The binder covers a surface of the bacterial mRNA interferase RelE where a strand near the N-terminus lies beside helices, mixing leucines and aromatic rings with polar and positively charged side chains. All structures and binding outcomes here come from computation, not from experiment.

Target sequence: MTTYDLQFLPSALKEWQALDASIQRQFKTKLRRRLQQPQVPGSRLKAMPDCYKIKLASAGYRLIYRVNESAITVLVVAVGTRENLKVYRNASERLT

Starting design, a 70-residue minibinder: MIVYADDAAAFLRRFGLEVDEAALRRAVAAAEEIPDDEPPSHQFTAEGPDGMNMYSVYKKDGKIYVERIA

The predicted pose of the binder on its target:
């Protein structure tokens, strides 16, 4: 079983550090599983190649990551609320 | 918690964490390639008693540090 290396874009790391600890813990639980198998079909983003989302349904938070299969890495590109689609817009802008 | 990267594995193991030294070495090597004081962009994870812990690896004043971020 291959665990993917975790990386954050600098802007995504700042967003992560601004989260409450309880939100970070919820994301960590999901990230732990995703680092084992990050290509989850139901979480795939159509508009962004190789990108997936983790959502915290009760909190309205999203974490967007891109998978690099050859480097065996998961790159977090944006973290935040889904308010006005901001997290998705940020992720798209950071990848272009 | 901020420690020197050279001491990180031993330090974290004292707290009961399982440290993948290869993953740590990859993160350190990547951090050595970035300019001093740039925002950290390289991480590693370590399994602990209460779940996965996350750490940033970064360079400051020519030295490589490890800092817990979750």
């Amino acid at each position: 079983m291959t665990t993917y290396d975790l990386q954050f874009l600098p802007s995504a790391l700042k967003e992560w550090q601004a989260l409450d600890a309880s939100i970070q813990r919820q994301f960590k639980t999901k990230l732990r599983r995703r680092l084992q198998q990050p290509q989850v079909p139901g979480s795939r983003l159509k508009a962004m190649p190789d990108c997936y989302k983790i959502k915290l349904a009760s909190a309205g938070y999203r974490l967007i990551y891109r998978v690099n299969e050859s480097a065996i890495t998961v790159l977090v590109v944006a973290v935040g609320t889904r308010e006005n689609l901001k997290v998705y817009r940020n992720a798209s802008e950071r990848l272009t | 918690m901020i420690v020197y990267a050279d001491d990180a594995a031993a330090f974290l193991r004292r707290f009961g964490l399982e440290v993948d030294e290869a993953a740590l070495r990859r993160a350190v090597a990547a951090a050595e390639e970035i300019p001093d004081d740039e925002p950290p962009s390289h991480q590693f994870t370590a399994e602990g008693p209460d779940g996965m812990n996350m750490y940033s690896v970064y360079k400051k004043d020519g030295k490589i540090y490890v800092e817990r971020i979750a």

Each trial modifies the incumbent, the best design so far, and changed residues always belong to the binder. The starting design cannot be placed reliably on RelE, so what its residues touch is unknown.

Trial 1 makes Met52→Tyr in the binder's third strand, exchanging a flexible side chain for an aromatic ring. The variant scores below the incumbent and has no dependable pose to explain why.

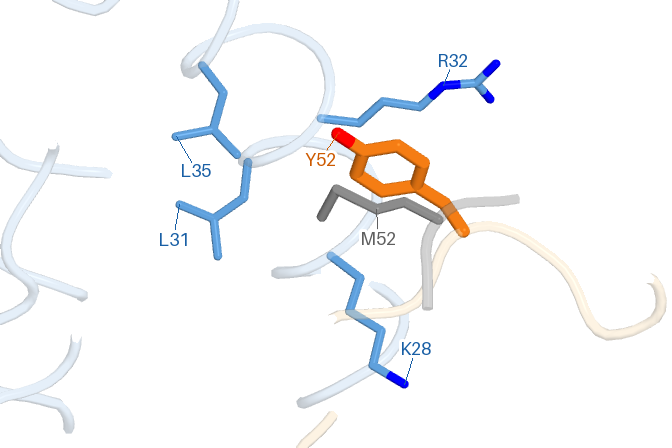
Met52→Tyr near target Lys28, Leu31, Arg32 and Leu35, with the old side chain gray, the new one orange and target residues blue. The close-ups each come from a single predicted structure, whose polar contacts are dashed; the description keeps to bonds found in a majority of the models.

Trial 2, Glu47→Phe, replaces a negative charge in the second strand with a hydrophobic ring. Predicted affinity is lower, and the placement stays uncertain. Losing an acid may be unhelpful against a basic surface.

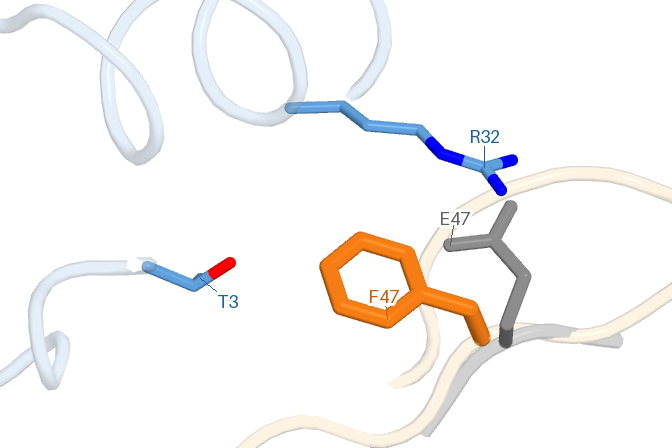
Glu47→Phe with target Thr3 and Arg32.

Trial 3 puts a short, branched side chain in the third strand with Met52→Val. It underperforms in silico. Valine generally suits strands, but no trustworthy pose emerges.

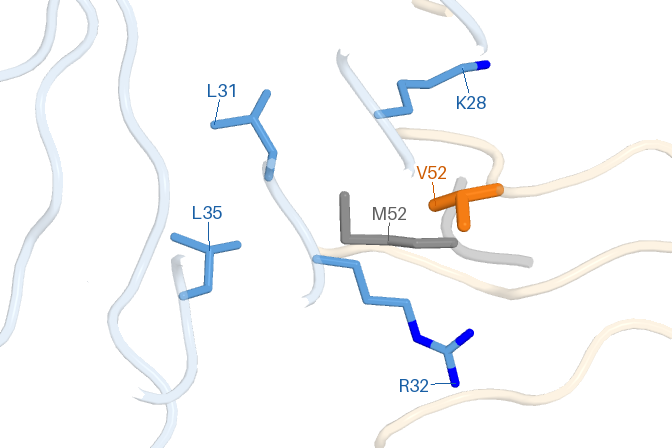
Met52→Val with target Lys28, Leu31, Arg32 and Leu35.

Trial 4, Ala5→Ile/Met54→Phe, adds hydrophobic bulk to the first helix and third strand. The pair is predicted to weaken binding. The complex remains unresolved, and neither change can be blamed alone.

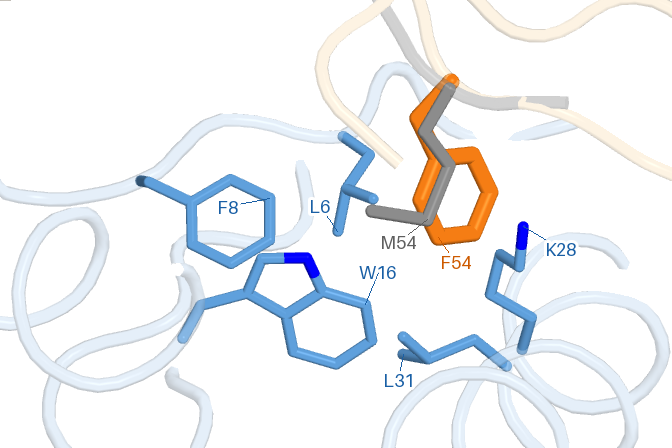
Met54→Phe with target Leu6, Phe8, Trp16, Lys28 and Leu31.

Trial 5 tries Met52→Phe, a ring without tyrosine's hydroxyl. It scores below the incumbent, again without a settled pose. Since tyrosine, valine and phenylalanine all lose, methionine's flexible, unbranched shape may matter here.

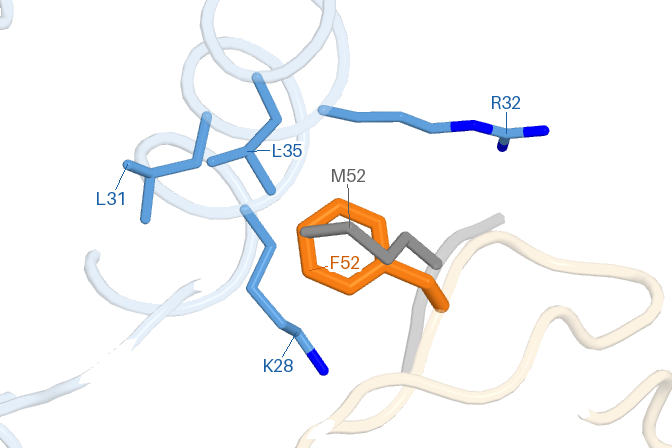
Met52→Phe with target Lys28, Leu31, Arg32 and Leu35.

Trial 6, Thr45→Trp, swaps a small polar residue in the second strand for the largest aromatic one. The change is expected to reduce affinity. Excess bulk is a possible cause, though there are no reliable contacts to check.

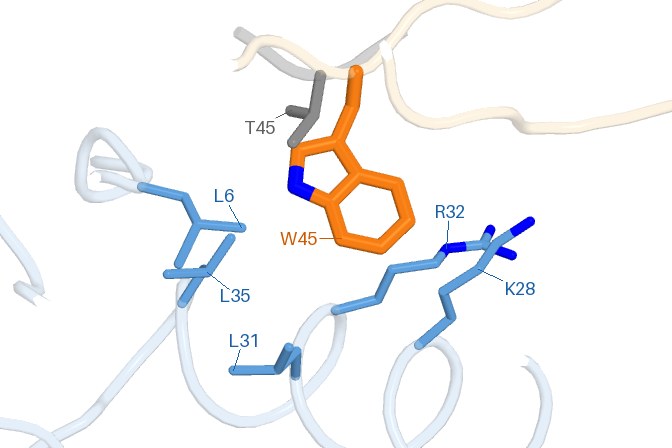
Thr45→Trp with target Leu6, Lys28, Leu31, Arg32 and Leu35.

Trial 7, Arg26→Lys/Ala70→His, keeps a positive charge in the second helix and enlarges the C-terminal residue. Predicted affinity is lower. The binder's position is still unclear, and the two effects cannot be separated.

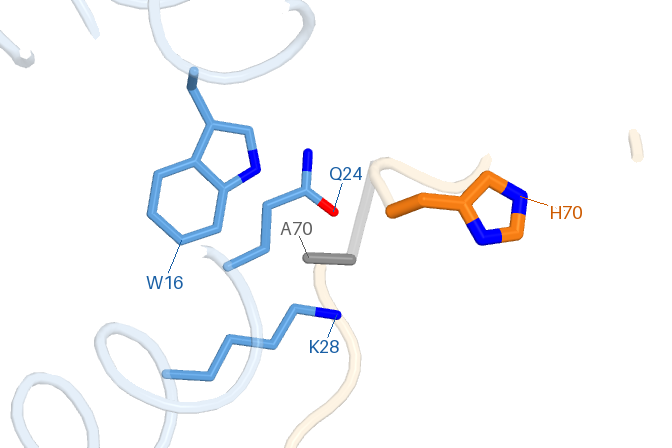
Ala70→His with target Trp16, Gln24 and Lys28.

Trial 8 removes a positive charge from the fourth strand through Arg68→Leu. This variant underperforms in silico, with no credible interface to suggest a reason.

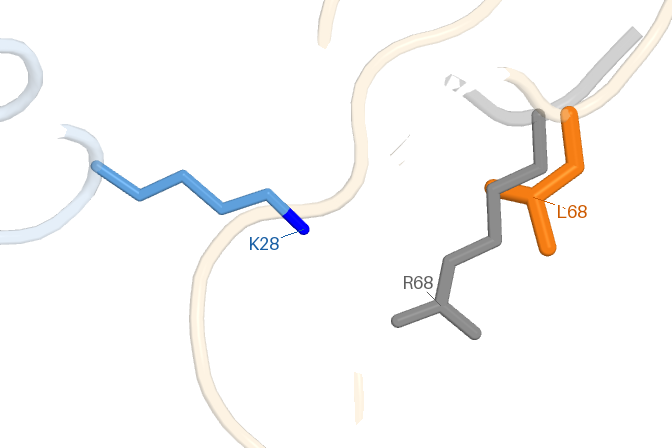
Arg68→Leu with target Lys28.

Trial 9, Gln43→Arg/Met52→Ser, adds a charge to the second strand and shortens a side chain in the third. It scores below the incumbent, and the pose is too doubtful to interpret.

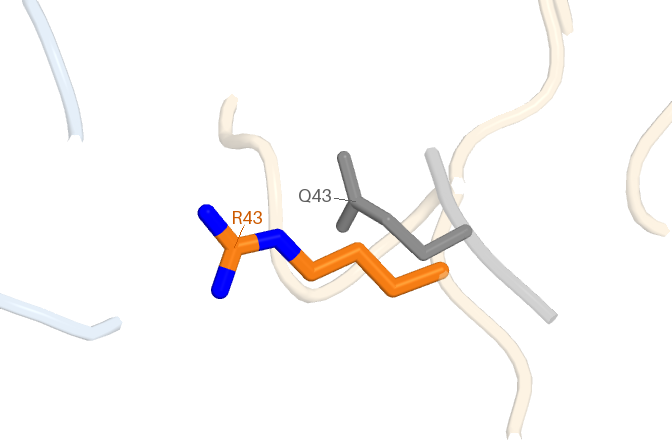
Gln43→Arg with the old binder laid onto the new pose and no target residue near enough to draw.

Trial 10 combines a loop change with an aromatic ring in the second strand, Pro40→Ile/Glu47→Tyr. It is predicted to weaken binding and gives no firm placement. The starting design remains the incumbent.

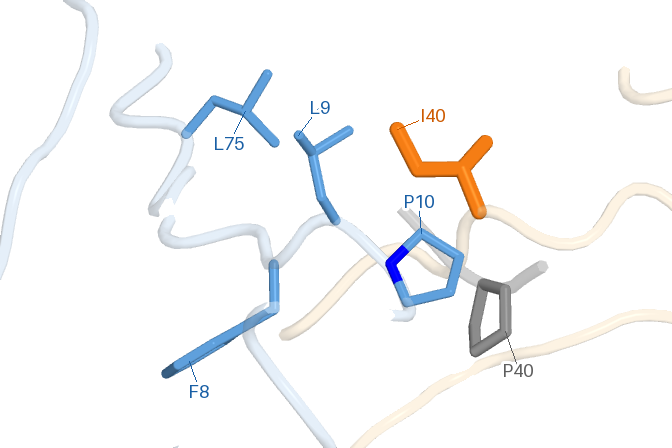
Pro40→Ile with target Phe8, Leu9, Pro10 and Leu75, the old binder laid onto the new pose.

Trial 11, Ala70→Ser, adds a hydroxyl at the end of the fourth strand, where alanine has no assignable partners. The variant outperforms the starting design in silico and becomes the incumbent, now with a well-defined pose. Ser70 rests against target Trp16 and Lys28 and hydrogen-bonds to Gln24 and Lys28, while its backbone also bonds to Lys28. A small polar group probably helps locate the chain end among these side chains. Histidine may be too large for that role, although it appears only alongside another change.

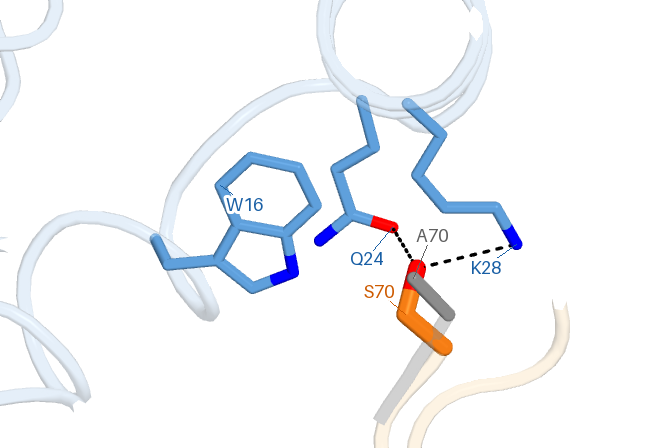
Ala70→Ser with target Trp16, Gln24 and Lys28.

Trial 12 makes Pro40→Leu/Thr45→Val. In the incumbent, the loop proline grazes target Pro10 and Leu13, and the threonine lies against target Leu6. Predicted affinity is much higher, and both changes are carried forward. Leu40 only brushes Pro10, while Val45 keeps the Leu6 contact. Elsewhere, binder Glu47 gains contact with target Arg32, and binder Pro39 and Ser41 lose their packing against Pro10. Valine has threonine's shape with a methyl in place of the hydroxyl, which plausibly suits a leucine neighbour without tryptophan's bulk. Removing the proline may also let the loop adjust, so the credit cannot be divided.

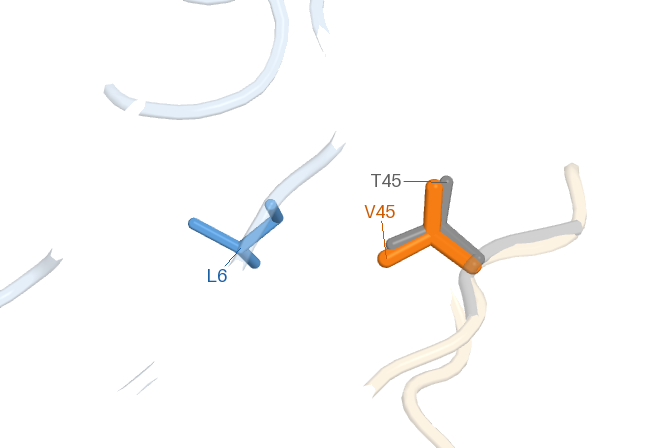
Thr45→Val with target Leu6.

Trial 13 is Gln43→Lys/Met52→Gln. Binder Gln43 sits against target Gln7 and Phe8, hydrogen-bonding through its backbone to Gln7 and through its side chain to the Phe8 backbone. Binder Met52 leans on target Lys28 and makes a backbone hydrogen bond to it. The pair scores far below the incumbent and is dropped. The pose becomes unreliable, perhaps because lysine cannot reproduce the amide's bonding, because glutamine packs less well than methionine, or both.

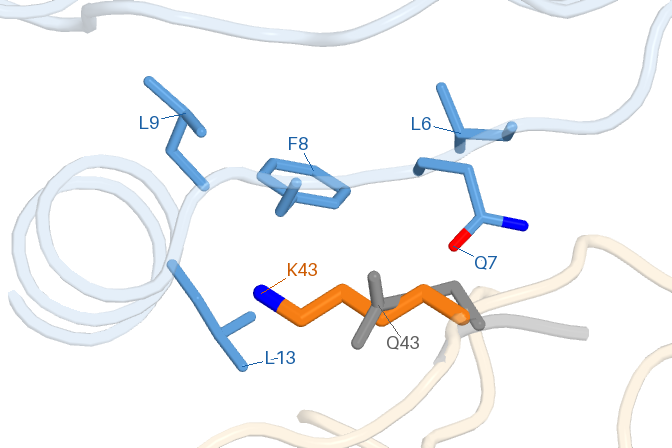
Gln43→Lys with target Leu6, Gln7, Phe8, Leu9 and Leu13, the variant laid onto the earlier design's pose.

Trial 14, Gln43→Ser/Glu47→Asp, shortens two side chains in the second strand. The glutamine engages target Gln7 and Phe8, and the glutamate lies along target Arg32 in a salt bridge. The changes are expected to reduce affinity sharply, so the incumbent stays. Ser43 instead contacts target Leu6, bonding to its backbone through both side chain and backbone, while Asp47 has no lasting partner. Binder Val45 loses Leu6, binder Pro39 and Ile69 gain packing with target Pro10 and Leu13 respectively, and binder Ser41 pairs backbones with target Phe8. These new contacts apparently fail to compensate, suggesting that side-chain reach matters at one or both positions.

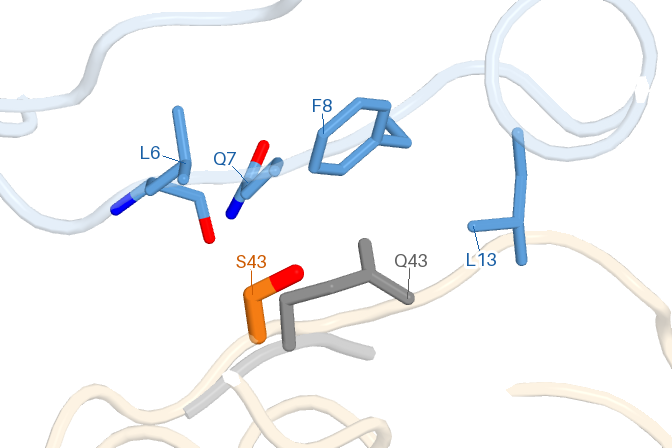
Gln43→Ser with target Leu6, Gln7, Phe8 and Leu13.

Trial 15 makes His42→Phe in the second strand, where histidine has only glancing contact with target Gln7. The variant scores above the incumbent and replaces it. Phenylalanine touches Gln7 just as lightly, so the contacts do not explain the gain. It may instead stabilize the binder's strand.

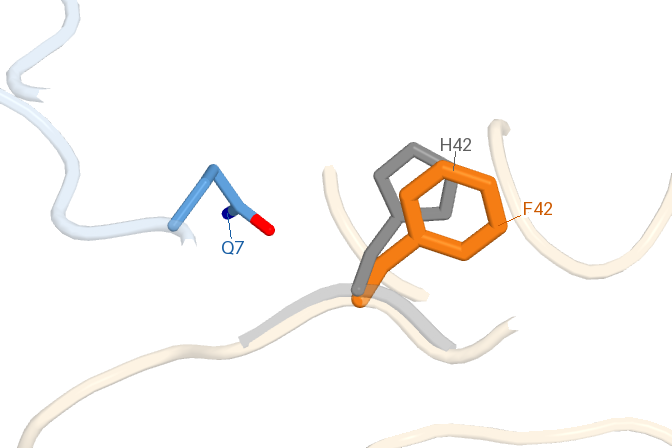
His42→Phe with target Gln7.

Trial 16, Gln43→Val/Ile69→His, changes the glutamine bonded to target Gln7 and Phe8, along with a fourth-strand isoleucine that skims target Leu13, Trp16 and Gln17. Predicted affinity is much lower, and neither change is kept. The binder no longer has a clear placement. Valine's side chain cannot hydrogen-bond to the Phe8 backbone, a likely cost, though the histidine may contribute.

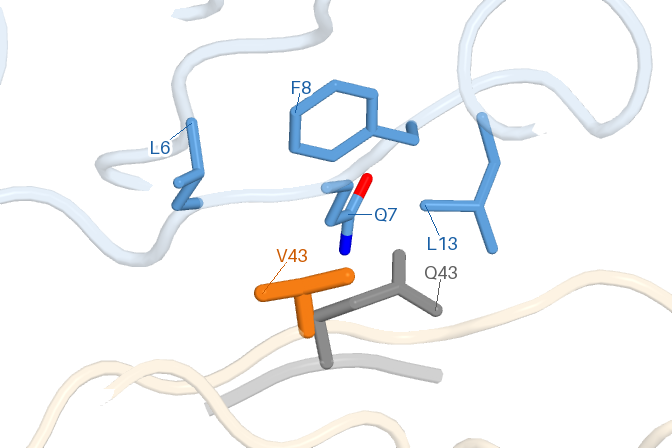
Gln43→Val with target Leu6, Gln7, Phe8 and Leu13.

Trial 17, Leu17→Ile/Ala31→Val, alters a loop and the second helix at positions with no persistent target contact. The pair is predicted to strengthen binding and is kept. Neither new residue engages RelE steadily, and binder Ser70 loses its backbone hydrogen bond to target Lys28. The contacts leave the improvement unexplained, though better packing within the binder is possible.

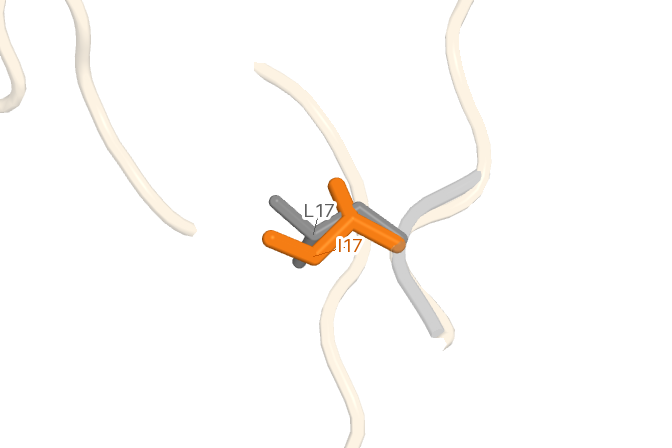
Leu17→Ile, with no target residue near enough to draw.

The best design overall is that of trial 17, carrying Leu17→Ile/Ala31→Val/Pro40→Leu/His42→Phe/Thr45→Val/Ala70→Ser. Its predicted affinity is far higher than the starting design's, and its interface is modelled with confidence.

Final sequence: MIVYADDAAAFLRRFGIEVDEAALRRAVAAVEEIPDDEPLSFQFVAEGPDGMNMYSVYKKDGKIYVERIS

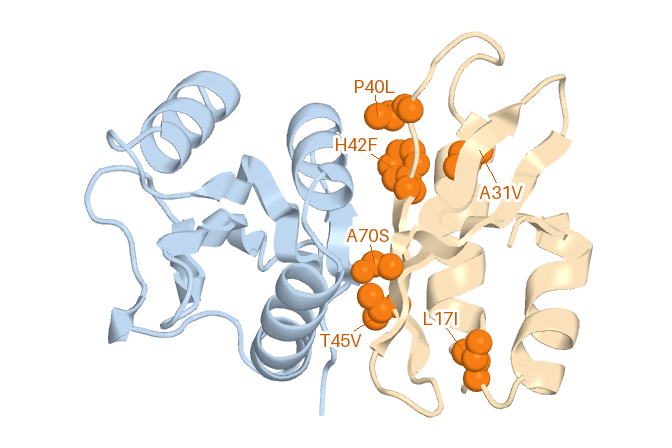
The final complex, with the target pale blue, the binder pale orange and side chains that differ from the start as orange spheres.

Against this face of RelE, the predictions favor strands that present a hydrophobic centre bordered by polar contacts. In the centre, binder Met54 lies against target Leu6, Phe8, Trp16 and Lys28, and the compact Val45 meets Leu6. A flexible methionine at binder position 52 packs along target Lys28 and Arg32.

Around that centre, they favor a small hydroxyl at binder position 70, finally hydrogen-bonded to target Trp16 and Gln24, and a glutamine at 43 that reaches the target's Phe8 backbone. Binder Glu47 and Arg26 supply salt bridges to target Arg32 and Asp5 respectively. Phenylalanine is preferred to histidine at binder position 42 despite its marginal contact.

The predictions disfavor tyrosine, phenylalanine or valine at 52, tryptophan at 45 and phenylalanine at 47. Leucine at 68 also loses, even though binder Arg68 ends up near the like charge of target Lys28. All of these comparisons come from designs without a reliable pose. The largest predicted losses all involve replacing Gln43, always together with another change, so the cautious choice is to keep that amide, along with the full reach of Glu47.